Student: The target is the DUF6017 domain-containing protein from Lachnospiraceae: MVKETVDYESLEVTHHDDMRQVDEIVNLIVETVMCKNDKILIASNWYPASLVKKKFLMLTYSHIEYVLHCMRGNTSKVKNIKKHLLAALFNAPSTMNGYYQAEVNHDMPGLVR

The starting minibinder is: SPEMSDEELIAEFLTNLLGPGIRIEFPRDEDGKTYARVYMPDGDVLEFSNETYKELVRLLREVYNQ

Structure prediction before any mutation:
């Protein structure tokens, strides 16, 4: 019976990738806040590590969901996923705020900030 | 508001980061040092060493004091 071989290759890999996305993001956040360097590279720019750590300590589940939403579709085929995630997480508080302001303006015009 | 204990700081940080439905324990390692264990809703378990636990506490207190 070759049914188990097909199930092994398709199901385990696919399900692990879906479940691991949150774990990978959490581990990246913790790794970044544990970083010993004085500066951290984000999207080709060097930032003081203290600033990056402070921003990452302020991240919430909503920011993680937003980042996953923006990166939806192809996690197994993105070759520089860690660098891309790092930049997305660093910018999530401002980009998510702008995204929600646009939705608020659409639903409730005049209710901004 | 009242000053939070080290465990309360870590629990608040992890709950805000990982959302409702997690459970957090603070067991002792073989050396008697506290670490953090997180039970995810999907059954996964994340563990953070005493070194990570202590550094997170230090950083979180810096953020809250600013």
């Amino acid at each position: 019976m070759v049914k188990e071989t097909v199930d092994y290759e398709s199901l385990e890999v696919t399900h692990h990738d879906d479940m691991r996305q949150v774990d990978e993001i959490v581990n990246l956040i913790v790794e970044t806040v544990m970083c010993k360097n004085d500066k951290i590279l984000i999207a080709s720019n060097w930032y003081p590590a203290s600033l990056v750590k402070k921003k990452f300590l302020m991240l919430t589940y909503s920011h993680i969901e937003y980042v996953l939403h923006c990166m939806r579709g192809n996690t197994s085929k993105v070759k520089n996923i860690k660098k891309h995630l790092l930049a997305a997480l660093f910018n999530a508080p401002s980009t998510m705020n702008g995204y929600y302001q646009a939705e608020v303006n659409h639903d409730m015009p005049g209710l901004v900030r | 508001s009242p000053e939070m204990s080290d465990e309360e700081l870590i629990a608040e940080f992890l709950t805000n980061l990982l959302g409702p439905g997690i459970r957090i324990e603070f067991p002792r390692d073989e050396d008697g040092k506290t670490y953090a264990r997180v039970y995810m809703p999907d059954g996964d378990v994340l563990e953070f060493s005493n070194e990570t636990y202590k550094e997170l506490v230090r950083l979180l207190r810096e953020v809250y004091n600013q």

Tutor: All the structures and binding effects here are computed by a prediction model, not measured in a laboratory.

Student: Is the variant with E3→F, I10→F and T52→N a predicted improvement on the starting binder?

Tutor: No, it's a large step backward, with no reliable docking. The binder's T52 rested against the target's M34, while its E3 and I10 made no consistent contact. Asparagine may suit that greasy methionine poorly, but any of the swaps could be responsible.

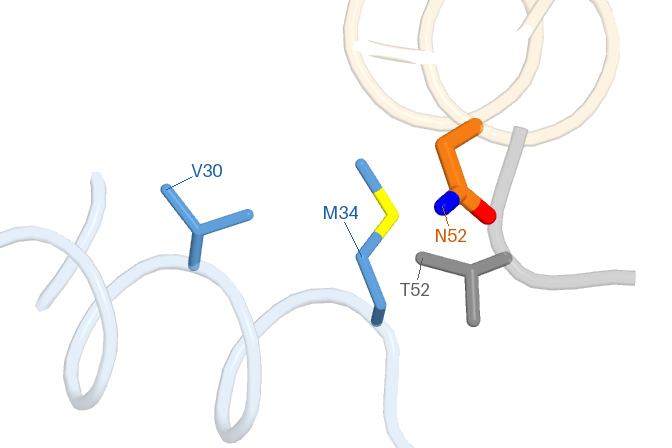
T52→N near the target's V30 and M34, with the old side chain gray, the new one orange and target residues blue. Each close-up shows one of several predicted models, with close polar atoms joined by dashes; only those that persist from model to model count as bonds in the text.

Student: Does modelled binding survive D44→R, T52→D and E55→L intact?

Tutor: No, it weakens sharply. On the binder's third strand, R44 replaces a like-charge pairing with the target's D23 by salt bridges to D23 and E4. D52 and L55 still touch the target's M34, but the binder shifts toward the target's N-terminus, losing hydrophobic contacts with V26 and L57. The new bonds apparently don't compensate.

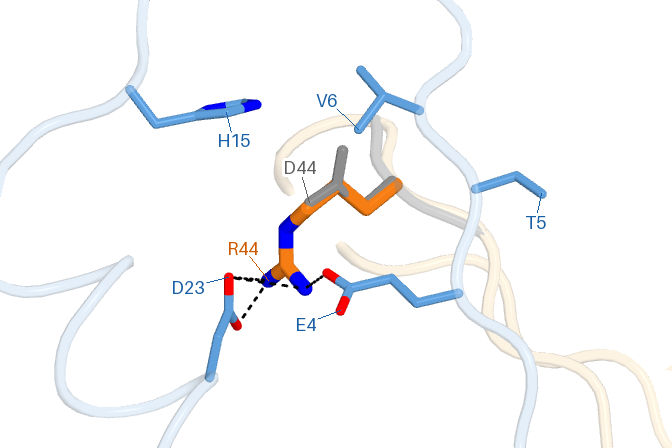
D44→R with the target's E4, V6 and D23, the old binder overlaid on the new pose.

Student: Is the variant with M40→R, D42→S and L60→Y expected to keep, gain or lose binding?

Tutor: Likely to gain, so it becomes the best design so far. On the second strand, M40 only grazed the target's V22 and D23. R40 packs against both, forms a salt bridge with D23 and hydrogen-bonds to M19's backbone. S42 and Y60 touch the target's M19 and L57 more lightly than their predecessors. Adding positive charge and removing negative charge near D23 plausibly helps, though no swap is tested alone.

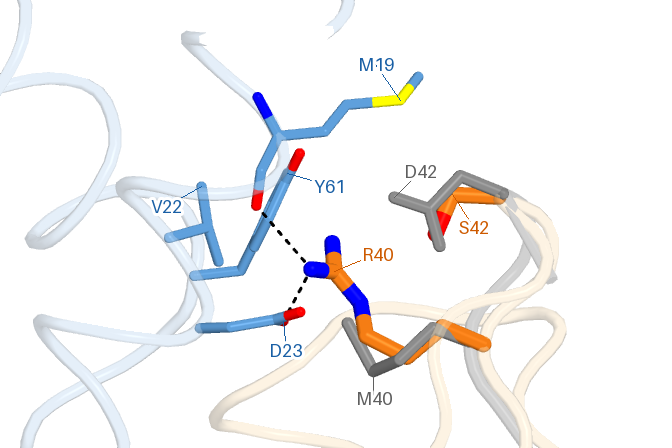
M40→R and D42→S beside the target's M19, V22 and D23.

Student: Does I10→L improve on that in the predictions?

Tutor: No, it's on par. Neither of these similar side chains in the first helix holds a contact with the target, so I10 stays.

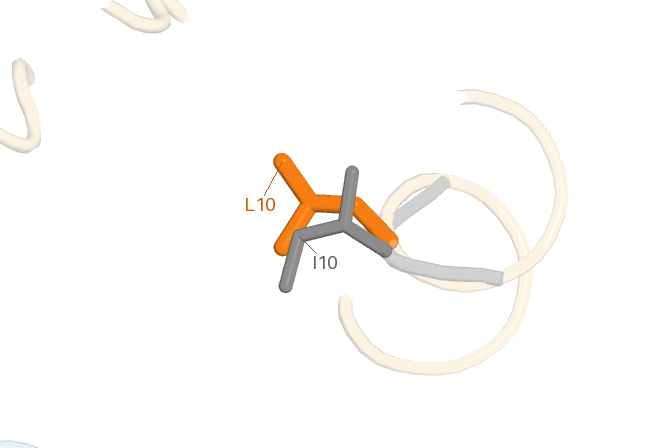
I10→L, with no target residue near enough to draw.

Student: Does predicted binding withstand L17→E, R40→K and V63→D?

Tutor: No, it falls steeply, and no dependable pose emerges. The binder's L17 nestled among the target's V26, I29, L59, T60 and I64, and its V63 lay against K54 and L57. Burying acids there is probably costly, although the change to R40, the partner of the target's D23, may also matter.

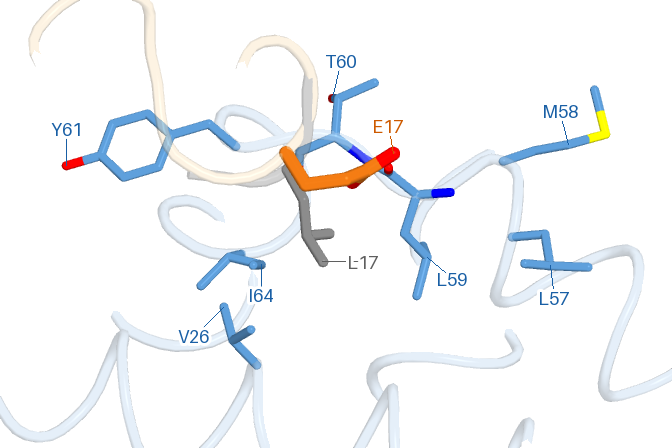
L17→E overlaid on the earlier pose, near the target's V26, L59 and I64.

Student: What is the forecast for P27→Y?

Tutor: Likely to lose a lot of binding. Neither side chain at this loop position steadily touches the target, yet the pose moves, and the binder's L17 and L18 lose the target's I29 and V26, respectively. Proline may brace the loop, but the contacts don't establish a cause.

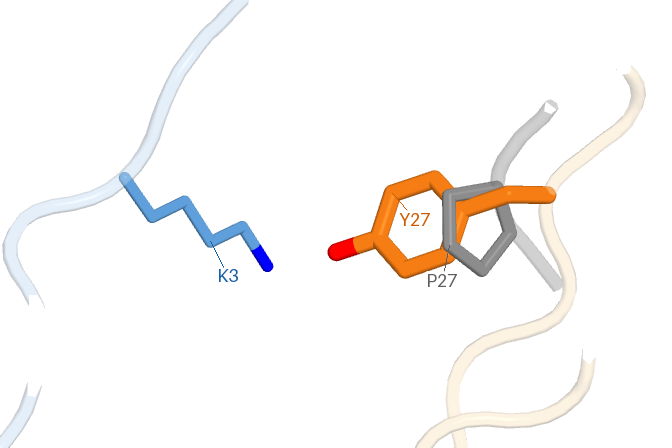
P27→Y near the target's K3, the old binder overlaid on the new pose.

Student: Do R40→K, L46→Q and E55→W together beat the best design so far?

Tutor: No, they are predicted to be far worse, leaving the docking uncertain. The binder's R40 and L46 met the target's D23, and its E55 met M34. Lysine keeps the charge but has fewer hydrogen-bonding options, glutamine makes the strand more polar, and tryptophan adds bulk. Their effects can't be separated.

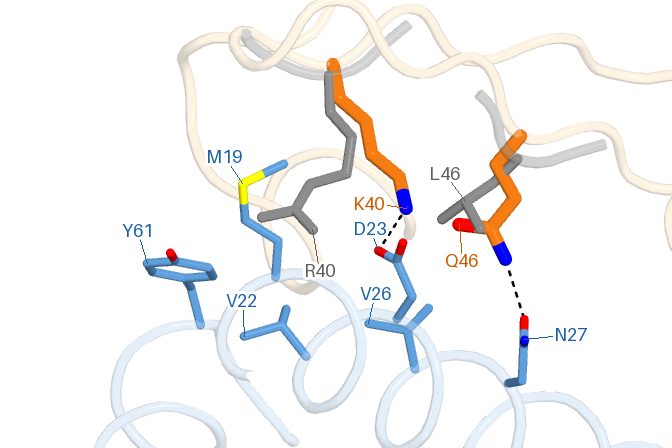
R40→K and L46→Q near the target's M19, D23 and V26.

Student: Does binding come through L46→M intact?

Tutor: Yes, intact in the model. The flexible methionine keeps leucine's contact with the target's D23 and reaches V26, while contacts with V22 and V33 slip elsewhere. With no net gain, L46 stays.

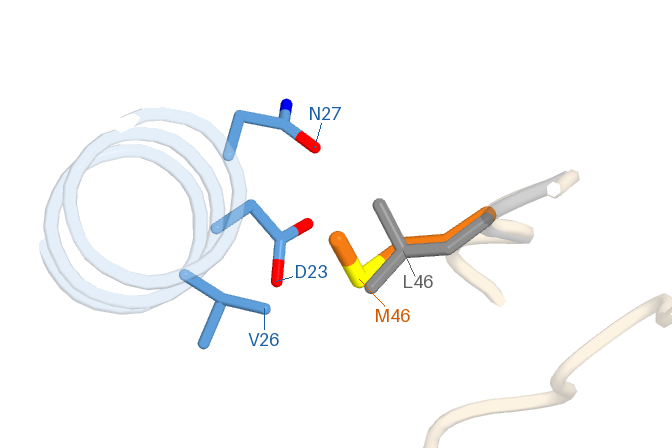
L46→M beside the target's D23, V26 and N27.

Student: Should I expect L14→F with T52→Q to keep, gain or lose binding?

Tutor: Likely to gain, and both swaps carry forward. In the first helix, F14 reaches the target's V30, where leucine had no lasting contact. Q52, like threonine, rests on the target's M34. The pose shifts, letting R40 hydrogen-bond to the target's N27 and D23 backbone, and S42 to D23. The benefit may come from this reseating as a whole.

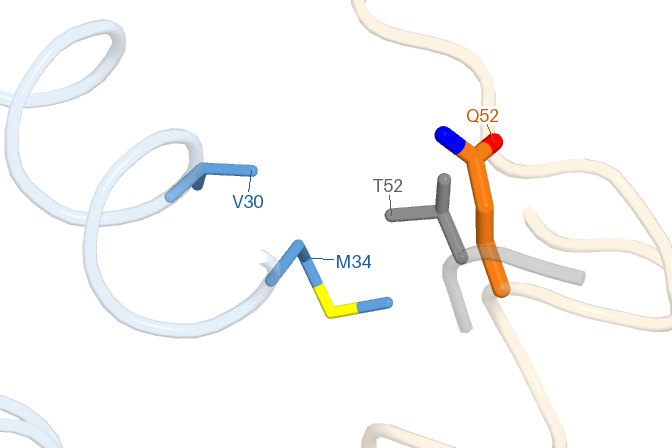
T52→Q beside the target's V30 and M34.

Student: Is the variant with L18→W, Q52→F and Y60→L a further improvement?

Tutor: No, it's a predicted step backward. Where L18 only brushed the target, W18 packs on V26 and hydrogen-bonds to D23. F52 adds the target's V30, and L60 sits more firmly on L57. However, R40 loses its hydrogen bonds to N27 and the D23 backbone, and the binder's F48 leaves V30. The larger rings may displace useful neighbors.

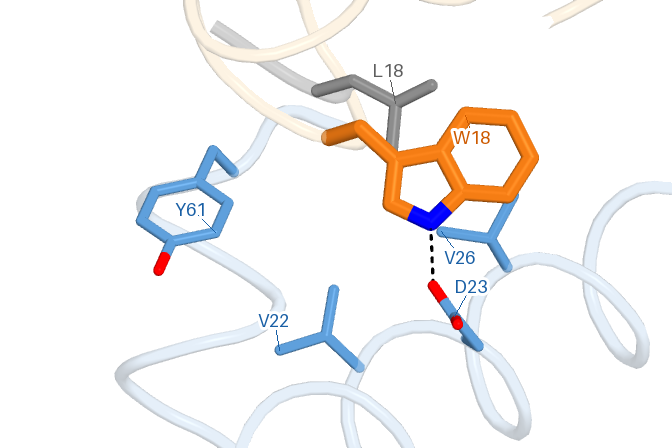
L18→W near the target's V22, D23 and V26.

Student: Does computed binding survive L17→I and Q52→Y?

Tutor: No, it weakens greatly. I17 touches the target's V26 and I64 instead of I29, L59 and T60, while Y52 spreads from M34 onto V30 and V33. The binder shifts and F14 loses V30. Isoleucine's branching near the backbone may fit badly, or tyrosine may be too bulky.

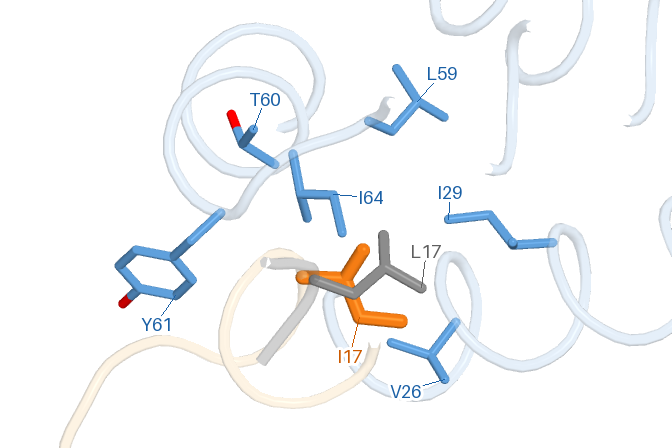
L17→I among the target's V26, I29, L59 and I64.

Student: Which way is S42→G expected to go?

Tutor: Likely to lose binding. This loop serine packed against the target's M19 and hydrogen-bonded to D23. Glycine has no hydroxyl and hardly reaches M19, and nearby R40 loses hydrogen bonds too. I infer that serine helps organize this polar corner.

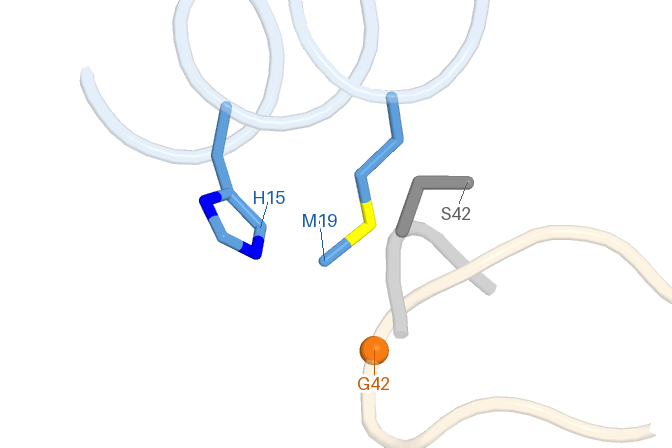
S42→G near the target's H15 and M19, the old binder overlaid on the new pose.

Student: Are S42→I and Q52→M an improvement?

Tutor: No, the prediction is worse. I42 keeps the target's M19 but cannot hydrogen-bond to D23. M52 adds V30 and V33 to the M34 contact, yet the pose shifts, bringing the binder's R58 near the target's like-charged K53. Losing the hydroxyl would fit the glycine result, though M52 may contribute.

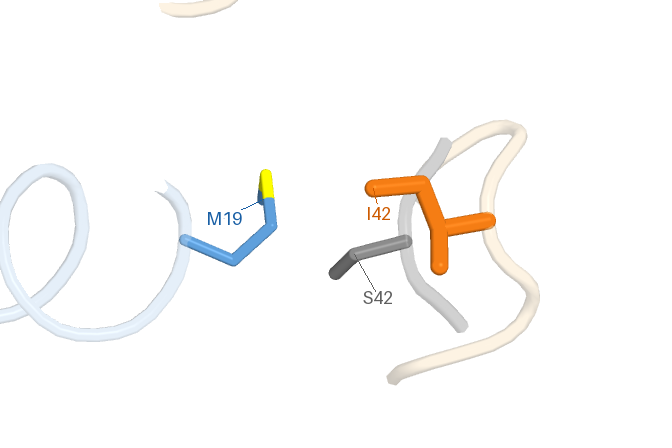
S42→I beside the target's M19, the old binder overlaid on the new pose.

Student: Does binding hold up after F14→M?

Tutor: Yes, it is modelled as about the same. Methionine gives up the ring's contact with the target's V30 and merely skims V26, so that contact seems dispensable. F14 stays.

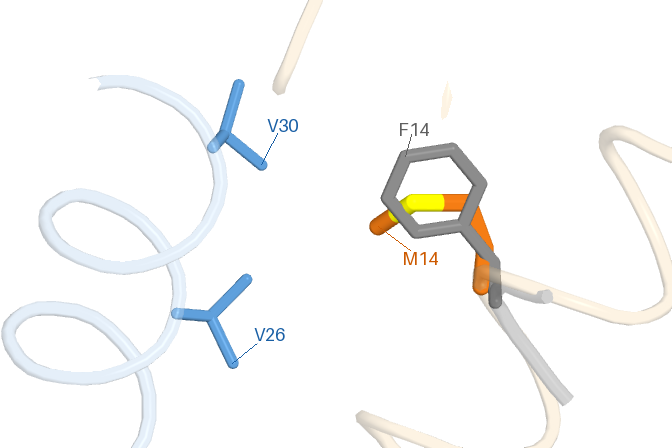
F14→M near the target's V26 and V30.

Student: What is expected from F13→S, R40→I and E55→P?

Tutor: A large loss, with no convincing pose. Serine removes the ring that covered the target's L57, isoleucine cannot replace R40's bonds to D23 and N27, and proline may strain the second helix opposite the target's M34. Each could contribute.

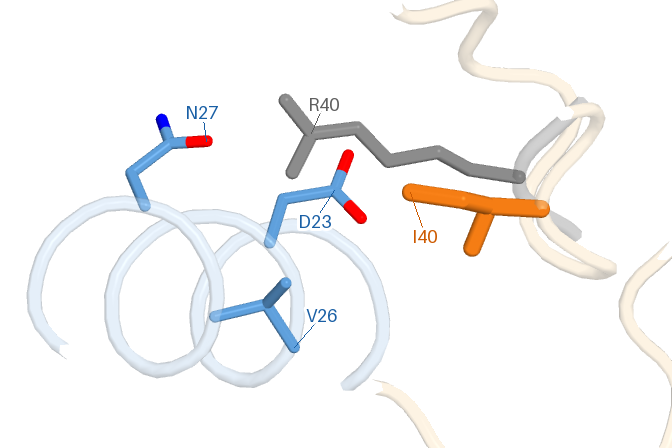
R40→I overlaid on the earlier pose, near the target's D23, V26 and N27.

Student: Is Y64→L a predicted improvement?

Tutor: Yes, an improvement, making it the best design so far. Late in the second helix, tyrosine just brushed the target's L57 and M58, and leucine makes no stable contact. Elsewhere, the binder's L17 gains a backbone hydrogen bond with the target's Y61, R40 moves toward M19 and V22, and F14 leaves V30. The effect looks indirect, perhaps from a better-seated helix.

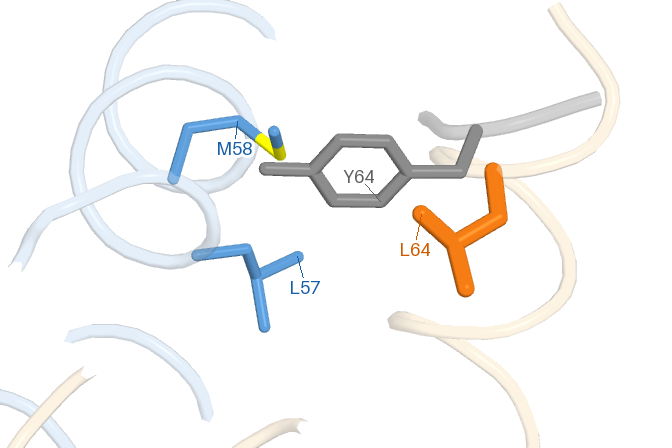
Y64→L near the target's L57 and M58.

Student: Does binding survive L46→M on this newer design?

Tutor: Yes, it is again predicted intact. Both side chains lie against the target's D23 and V26, so they seem interchangeable, and L46 remains.

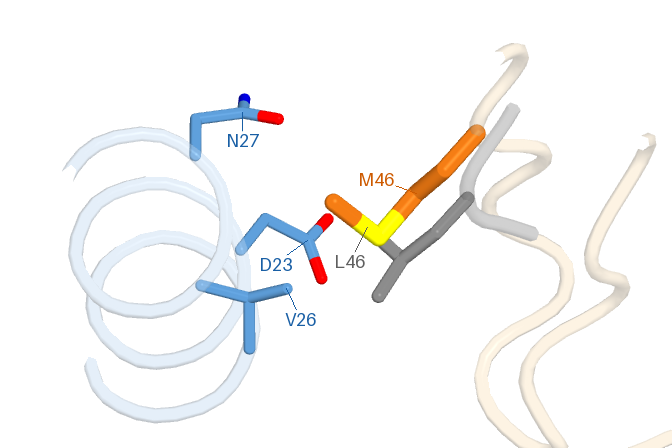
L46→M against the target's D23 and V26.

Student: Is Q52→P expected to keep, gain or lose binding?

Tutor: Likely to keep it. Glutamine packed on the target's V30 and M34, whereas proline scarcely meets M34, but the binder's F14 regains V30. Helices often tolerate proline in their first turn, which may apply here. Q52 is retained.

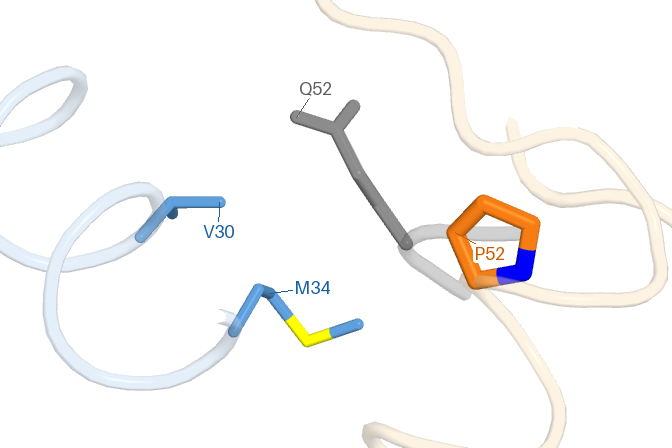
Q52→P near the target's V30 and M34.

Student: And is E55→P an improvement?

Tutor: No, it's a step backward in the model. Proline still touches the target's M34, as glutamate did, but the binder's E51 loses M34 and L17 loses its backbone bond to the target's Y61. Deeper in the helix, proline probably disrupts backbone hydrogen bonding.

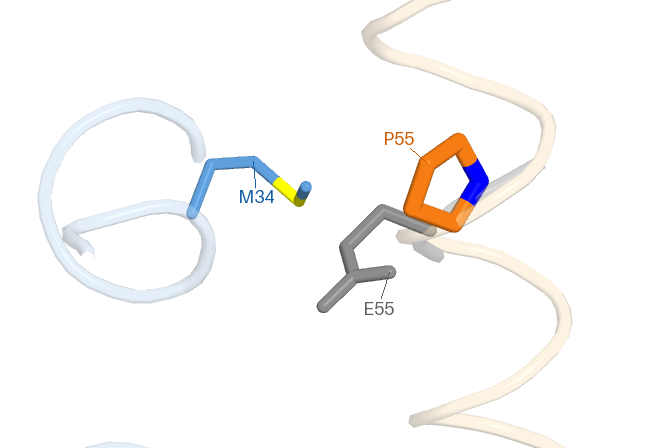
E55→P beside the target's M34.

Student: Which design is best overall?

Tutor: The one carrying L14→F, M40→R, D42→S, T52→Q, L60→Y and Y64→L. It is predicted to bind far better than the start, with a confidently modelled interface: SPEMSDEELIAEFFTNLLGPGIRIEFPRDEDGKTYARVYRPSGDVLEFSNEQYKELVRLYREVLNQ

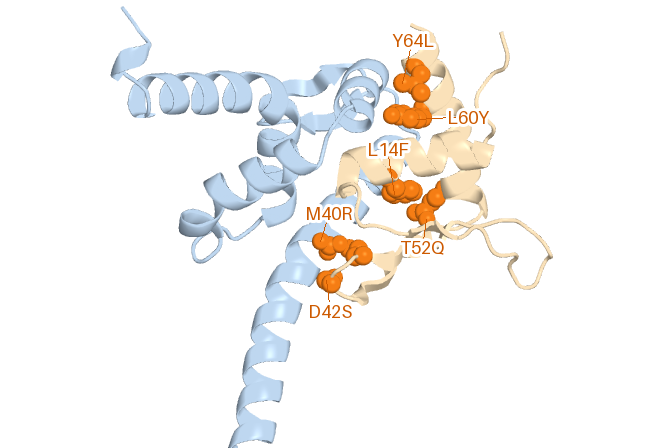
The final complex, with the target pale blue, the binder pale orange and the changed side chains as orange spheres.

Student: So what does this target want from a binder?

Tutor: The predictions favor hydrophobic coverage with a polar edge. The binder's L17 sits among the target's V26, I29, L59 and I64, and the backbones of N16 and L17 bond to the target's Y61. The binder's L18 and L46 cover V26, with methionine equally acceptable at 46. Its F48 and L56 cover V30, and its F13, L59, Y60 and V63 surround L57. The binder's E51, Q52 and E55 rest on the target's M34, with E51 also pairing with K36.

Near the target's M19 and D23, the predictions favor arginine at binder position 40 and a small hydroxyl-bearing serine at 42. Away from direct contact, they favor keeping proline at 27 and using leucine rather than tyrosine at 64. They argue against glycine at 42 and proline at 55 and, less certainly because those swaps came in groups, against acids at 17 or 63 and bulky rings at 18 or 52.